# Side-chain swaps in a nanobody against a DUF6878 domain-containing protein

The site on this DUF6878 domain-containing protein from Roseobacteraceae posed a mixed chemical problem. A helix displayed aromatic rings beside acidic side chains, with a short strand and acid-bearing loops nearby. A binder had to cover the nonpolar surface while leaving the charges access to water or polar partners. All structures and binding effects reported here were computed rather than measured.

Target sequence: MELLAQLRALGISEVAVDYEGYGDSGSVEDVTVQPAEVNLPEPLVTEVGDFAWSLAYHHHPGFENNEGGYGTLSWDITADSITLDHADRYVECSHSYVEGL

Starting nanobody (VHH), numbered sequentially along its chain: QVQLVESGGGLVQAGGSLRLACIASGRTDSIRATAWFRQAPGKEREFVAAIIKVGGFTYYGESVKGRFTISRDNAKNTVYLQMNRLKPEDTAVYFCAALVSFPIPPERPERYDFWGQGTQVTVSS

Computed backbone of the complex, before any changes:
Amino acid sequence: MELLAQLRALGISEVAVDYEGYGDSGSVEDVTVQPAEVNLPEPLVTEVGDFAWSLAYHHHPGFENNEGGYGTLSWDITADSITLDHADRYVECSHSYVEGL
Amino acid sequence: QVQLVESGGGLVQAGGSLRLACIASGRTDSIRATAWFRQAPGKEREFVAAIIKVGGFTYYGESVKGRFTISRDNAKNTVYLQMNRLKPEDTAVYFCAALVSFPIPPERPERYDFWGQGTQVTVSS
């Protein structure tokens, strides 16, 4: 059964997935649904998380490397509309010089 | 517990095509990604292609992009690798691998939990 069809069958109208990557690894931090009282079965939690991560990776290949990145996938199940709010991390160096010591 | 059996290997002339199959059994519902790797004698194992269970996202090694296509038939618990325009450099043992843990990054062999025995592909000039 298609993931969208399964979510619709449970009466879910919205899904939000928070994810994070760093150090050549990643995780799904949180999966939430609307209406909030619907309990998402564990297999679907895993599938929703894998979908969100794979979509983020597809748009930002390698974002989990080094300093990594994070984001939120928001899925309007009713409209079948997805938004991805993604951030990449980076390192800056602050340089200073002292004389007359 | 996942078992993988590869088939479809053999001898083919350069420019020809082969279709490999990876048939999964056991706890196949736990598979989150399936991939093909290959290894030629004296060389390191090379990533060929991967398909993610959810969403069907596909990834390809640079040396096979545009020539190979990975696909999945869920009803048969089978992942296929269609190999077109084969070159002598494609000669290798091809291994199927399955991942039941977090499925990214898909090109790293150390991420894969279960492996098939391999099938030989030989491309003659």

In the starting model, Arg32 of the binder's CDR1 formed a salt bridge with target Asp50. CDR2 laid Val54, Phe57 and Tyr59 along the helix, while CDR3 spanned helix and strand and reached target Asp24. Each design was made from, and compared with, the best so far, called the template.

## R108Y

Taken on its own, R108Y was predicted to favor binding, and this design became the template. In CDR3, Arg108 had packed against target Asp24 and formed a salt bridge with it, whereas tyrosine only grazed target Asp24 and Asn65. These contacts did not explain the gain.

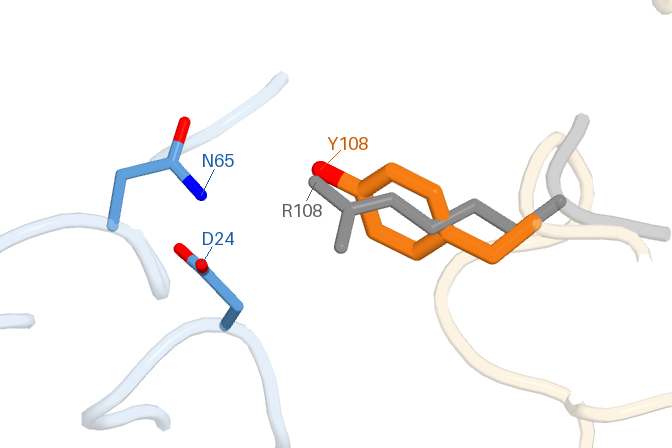
R108Y, with the old side chain gray, the new one orange, and target Asp24 and Asn65 blue. Each close-up shows one of several predicted models, with close polar atoms joined by dashes; some don't hold up in repeat predictions, and the text doesn't count them.

## Y59V

The computed effect of Y59V on binding was unfavorable. In the template, binder Tyr59 rested on target Tyr57 and hydrogen-bonded to the backbone of target Ser54. Valine, probably too short, scarcely reached the ring and could not make that bond. Binder Phe57 also lost its packing against target His58.

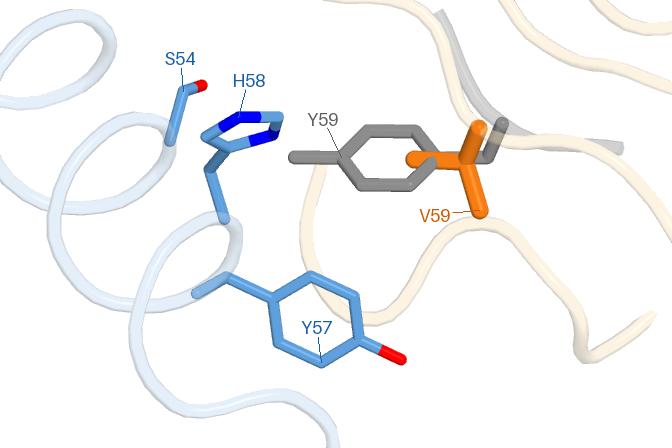
Y59V beside target Ser54, Tyr57 and His58.

## R32F/P103N

Relative to the template, predicted binding deteriorated sharply with R32F/P103N. Both original residues had engaged target Asp50, Arg32 through charge and Pro103 through packing. The variant could not be placed reliably, so its contacts were unknown, and neither swap could be blamed separately.

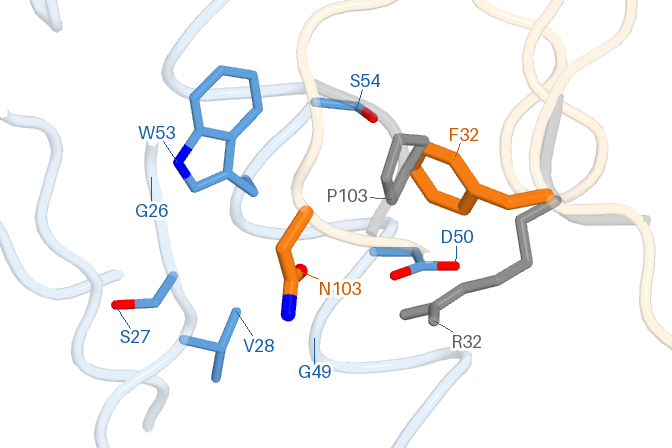
R32F/P103N laid onto the template's pose, with target Gly26, Ser27, Val28, Gly49, Asp50, Trp53 and Ser54.

## Y59R/P106R

All told, the Y59R/P106R variant was expected to bind much more weakly. Binder Tyr59 and Pro106 had both leaned on target Tyr57. No dependable binding arrangement emerged for the variant, perhaps because two flexible, charged side chains replaced the rings poorly.

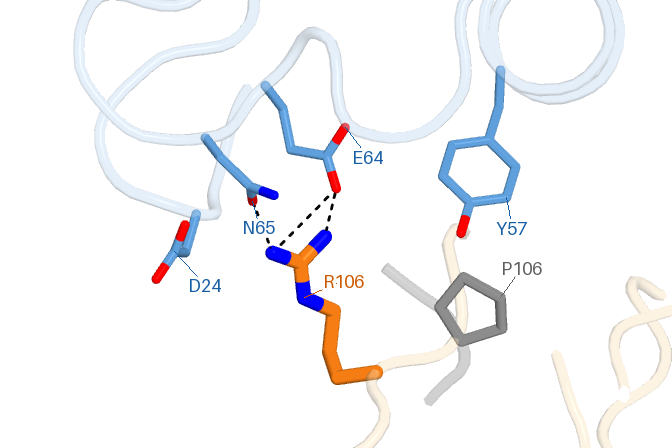
P106R near target Asp24, Tyr57, Glu64 and Asn65.

## R32K/P103S

Our model suggested that R32K/P103S greatly hindered recognition of the target. The binder's placement was uncertain, leaving the fate of both contacts with target Asp50 unresolved. Lysine preserved the positive charge, so charge alone seemed insufficient when arginine's shape and proline's rigidity were both removed.

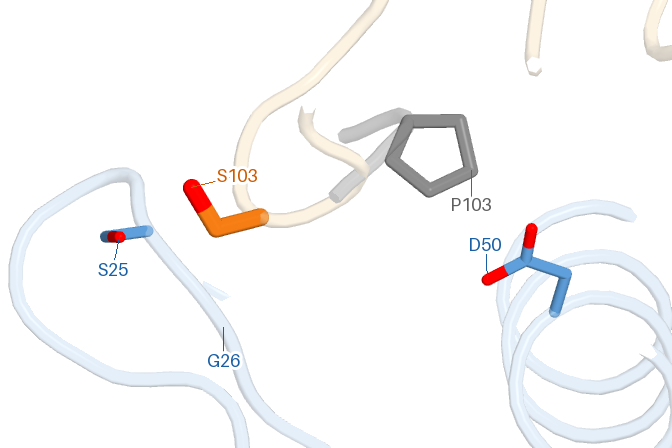
P103S laid onto the template's pose, with target Ser25, Gly26 and Asp50.

## P105S/Y108Q

With P105S/Y108Q made, recognition was predicted to improve greatly, and both swaps entered the template. Binder Ser105 kept proline's contact with target Tyr57 but not Glu64, and binder Gln108 found no stable partner.

The gains appeared elsewhere: binder Ile52 packed against target Ser54, and the backbones of binder Pro103 and Ile104 hydrogen-bonded to target Trp53. Because proline restricts the backbone, replacing it may have let CDR3 settle against the helix.

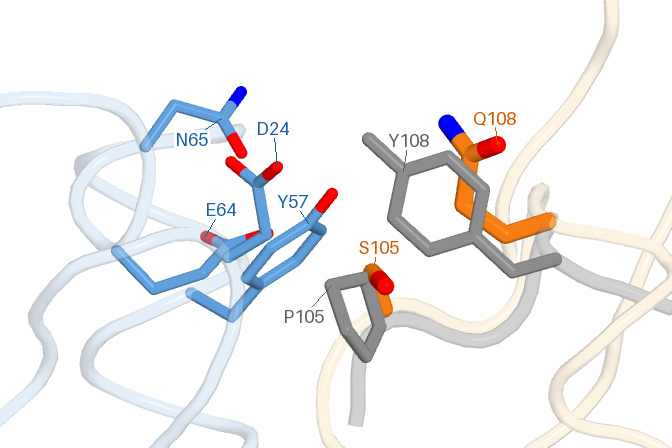
P105S/Y108Q with target Asp24, Tyr57, Glu64 and Asn65.

## Q108Y

Taken on its own, Q108Y appeared binding-neutral in the model, so the template kept Gln108. Tyrosine brushed target Tyr57, where glutamine had made no lasting contact. This reversal isolated P105S as the likely source of the preceding gain.

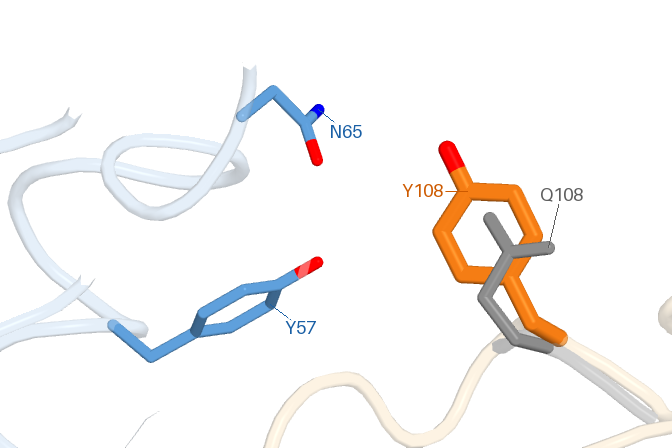
Q108Y beside target Tyr57 and Asn65.

## S105I

The predicted effect of S105I on binding was favorable, and it was carried forward. Isoleucine held target Tyr57 and restored packing against target Glu64, plausibly supplying nonpolar bulk without proline's backbone constraint.

Binder Pro103 shifted from target Asp50 to Ser25 and Trp53, and binder Arg32 added packing against Asp50. Binder Ile52 and Tyr59 gave up their contacts with target Ser54.

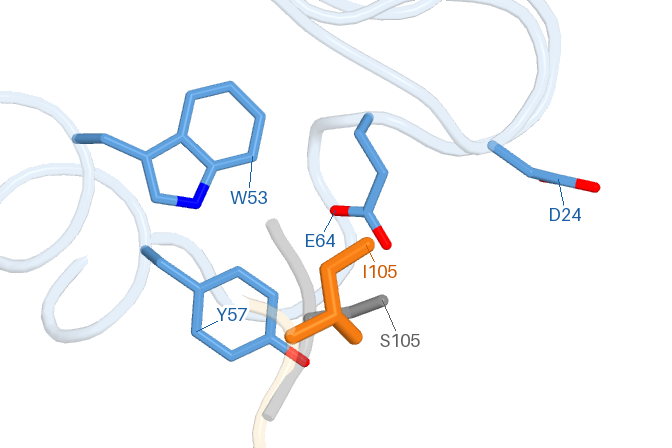
S105I among target Asp24, Trp53, Tyr57 and Glu64.

## V54G

Relative to the template, modelled binding deteriorated with V54G. This CDR2 valine had covered target Glu47, Asp50 and Phe51, which glycine hardly reached, and binder Arg32 also lost its packing there. A restored hydrogen bond from binder Tyr59 to target Ser54 apparently could not repay the lost coverage.

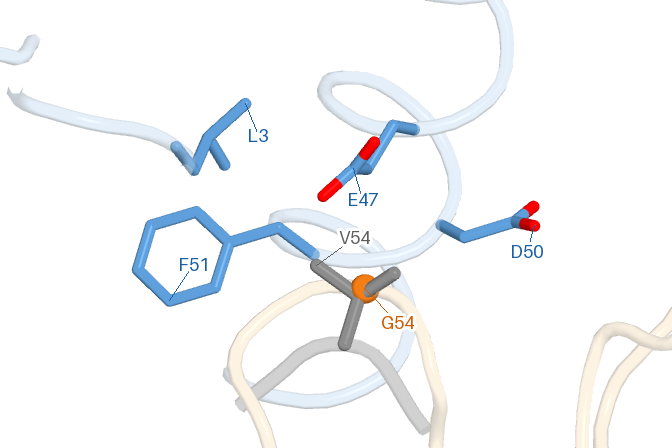
V54G with target Leu3, Glu47, Asp50 and Phe51.

## P106I/R111Y

All told, the P106I/R111Y variant was predicted to bind more weakly. In CDR3, Ile106 retained packing against target Tyr57 and added a backbone hydrogen bond, while Tyr111 preserved arginine's bond to the backbone of target Asp24. Binder Glu107 stopped packing against target Tyr57, but other contacts formed, leaving the decline without a clear explanation.

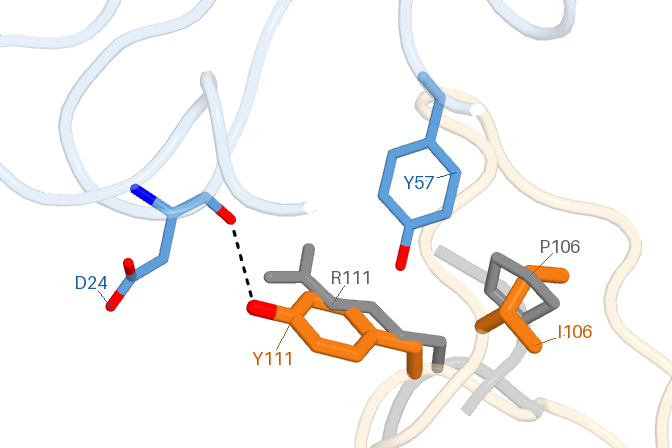
P106I/R111Y with target Asp24 and Tyr57.

## F102Y

Our model suggested that F102Y hindered recognition. Binder Phe102 had sat between the target's strand (Gly26, Ser27, Val28) and its helical Trp53. Tyrosine lost the Gly26 contact and hydrogen-bonded to target Asp50 and the backbone of Gly49. Accommodating the hydroxyl and stripping its water may have cost more than those bonds returned.

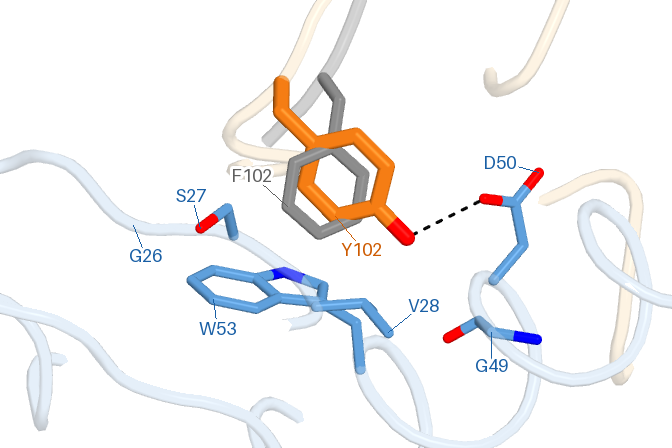
F102Y among target Gly26, Ser27, Val28, Gly49, Asp50 and Trp53.

## G55M/Y59F

With G55M/Y59F made, recognition was expected to deteriorate. In CDR2, Met55 packed against target Phe51, which glycine had only skimmed, and Phe59 reached target His58 as well as Tyr57. However, binder Arg32 and Val54 lost packing against target Asp50 and Glu47, respectively. Either the added bulk or the missing hydroxyl could have been responsible.

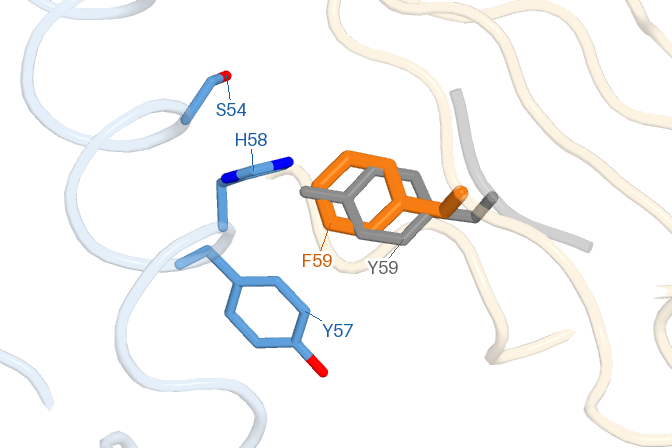
Y59F beside target Ser54, Tyr57 and His58.

## G55S

Taken on its own, G55S left predicted binding about the same and was not retained. Serine lay more fully against target Phe51 than glycine had and hydrogen-bonded to target Ser54, while binder Tyr59 bonded to target His58. The new bonds may merely have replaced bonds to water.

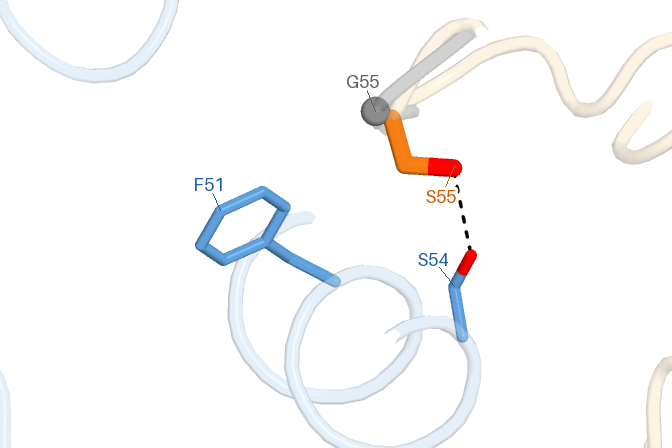
G55S with target Phe51 and Ser54.

## F102L

The computed effect of F102L on binding was unfavorable. Leucine gave up phenylalanine's packing against the target's strand and Trp53, leaving only a glancing contact with target Asp50. Together with F102Y, this suggested a preference for a broad ring without a polar tip.

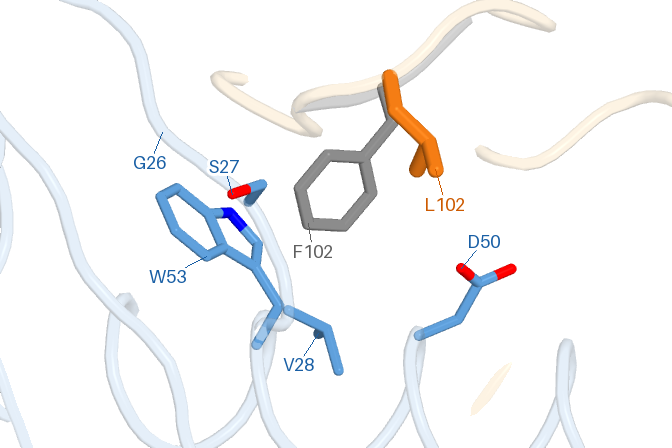
F102L among target Gly26, Ser27, Val28, Asp50 and Trp53.

## F57I/I105Y

Relative to the template, predicted binding deteriorated severely with F57I/I105Y. Binder Phe57 had covered target Ser54, Leu55 and His58, and binder Ile105 had spanned target Tyr57 and Glu64. Reshaping both patches yielded no trustworthy complex, so the effects could not be separated.

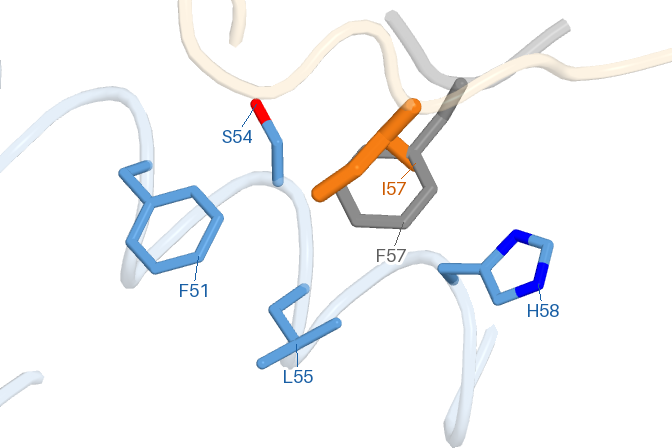
F57I with target Phe51, Ser54, Leu55 and His58.

## I105L

All told, the I105L variant was expected to bind far more weakly. Leucine kept target Glu64 but exchanged Tyr57 for Asp24, and binder Pro103 slipped from target Ser25 and Trp53 back to Asp50. Since leucine and isoleucine are isomers, the position of the branch probably mattered to how the loop sat.

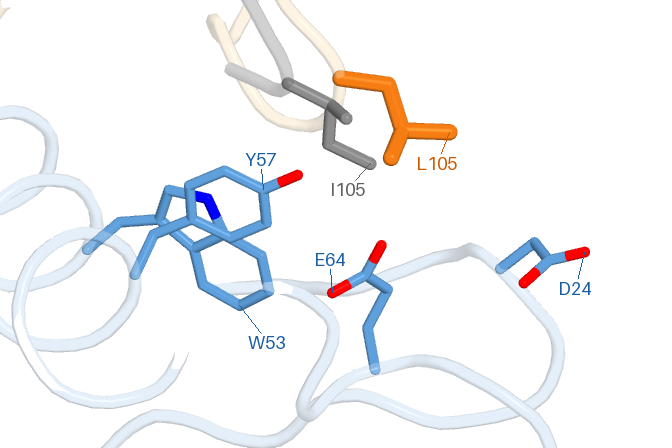
I105L among target Asp24, Trp53, Tyr57 and Glu64.

## P103K

Our model suggested that P103K strongly hindered recognition. Lysine lay against target Gly26 and Ser27 instead of Ser25 and Trp53. Binder Phe102 lost target Gly26, and binder Glu107 approached the like-charged target Glu64. A rearranged loop seemed to outweigh any attraction to the acidic surface.

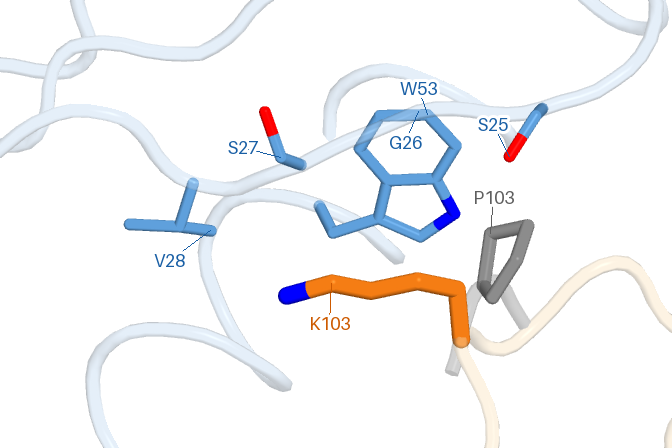
P103K with target Ser25, Gly26, Ser27, Val28 and Trp53.

## G55V

With G55V made, recognition was predicted to continue essentially unaltered, and the template kept glycine. As with serine, contact with target Phe51 increased and binder Tyr59 hydrogen-bonded to target His58. The position appeared to tolerate small side chains without rewarding them.

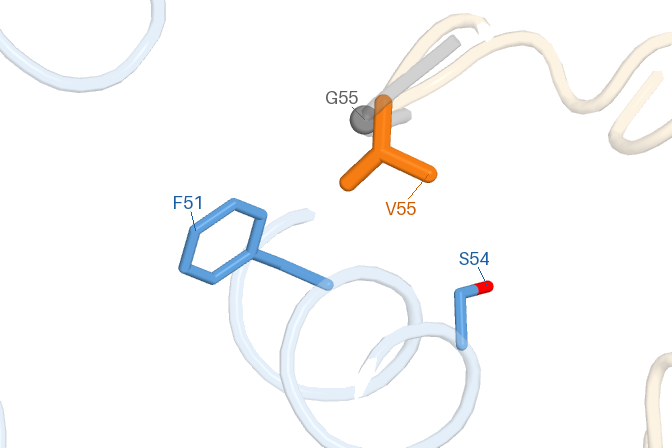
G55V with target Phe51 and Ser54.

## P103G

Taken on its own, P103G was predicted to disfavor binding heavily. Proline's packing against target Ser25 and Trp53 dwindled to a faint touch on Trp53. As both lysine and glycine fared badly, proline probably contributed a fitted ring and a defined backbone shape.

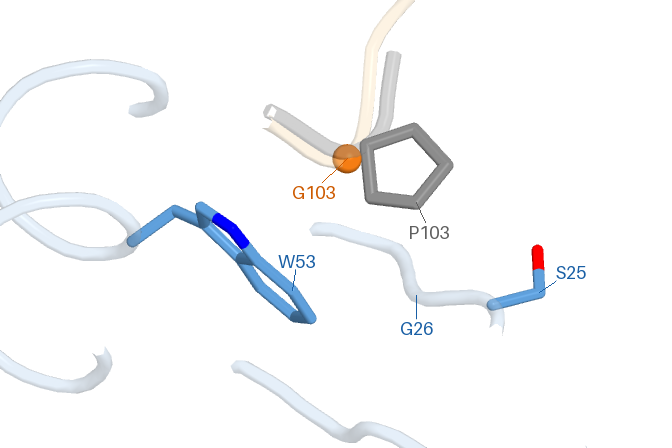
P103G beside target Ser25, Gly26 and Trp53.

## The resulting nanobody

The best design was the one produced by S105I. It differed from the start by P105I/R108Q and had far better predicted binding, with a confidently modelled interface.

Final sequence: QVQLVESGGGLVQAGGSLRLACIASGRTDSIRATAWFRQAPGKEREFVAAIIKVGGFTYYGESVKGRFTISRDNAKNTVYLQMNRLKPEDTAVYFCAALVSFPIIPEQPERYDFWGQGTQVTVSS

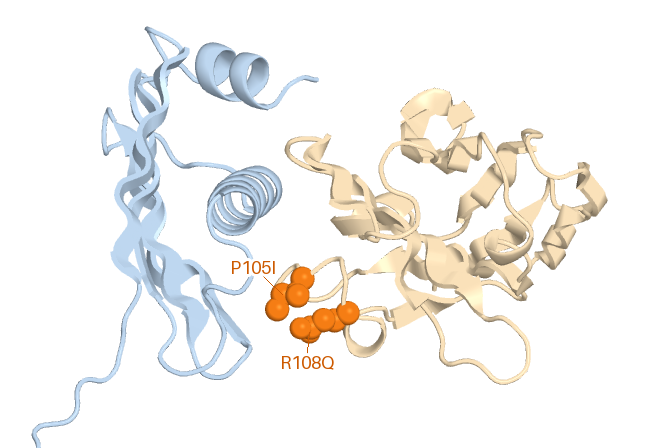
The final complex, with the target pale blue, the binder pale orange and the side chains changed by P105I/R108Q as orange spheres.

## What the predictions favored

The predictions favored closely fitted nonpolar side chains around target Trp53 and Tyr57. In the binder's CDR3, this meant phenylalanine at 102, proline at 103 and isoleucine at 105, where serine also surpassed proline. In CDR2, they favored valine's bulk at 54 and tyrosine's reach at 59.

Binder Arg32, Phe57, Pro106 and Arg111 also carried contacts but were changed only in pairs, while Ile104 and Glu107 contacted the target and were never varied. Binder position 55 accepted glycine, serine or valine, and position 108 did similarly with glutamine or tyrosine, without needing arginine's salt bridge.

The predictions argued against shrinking binder residues 54, 59 or 102, adding a hydroxyl at 102, replacing Pro103 or placing leucine at 105. Despite the site's acidity, side-chain fit and loop shape appeared to matter more than extra positive charge or additional side-chain hydrogen bonds.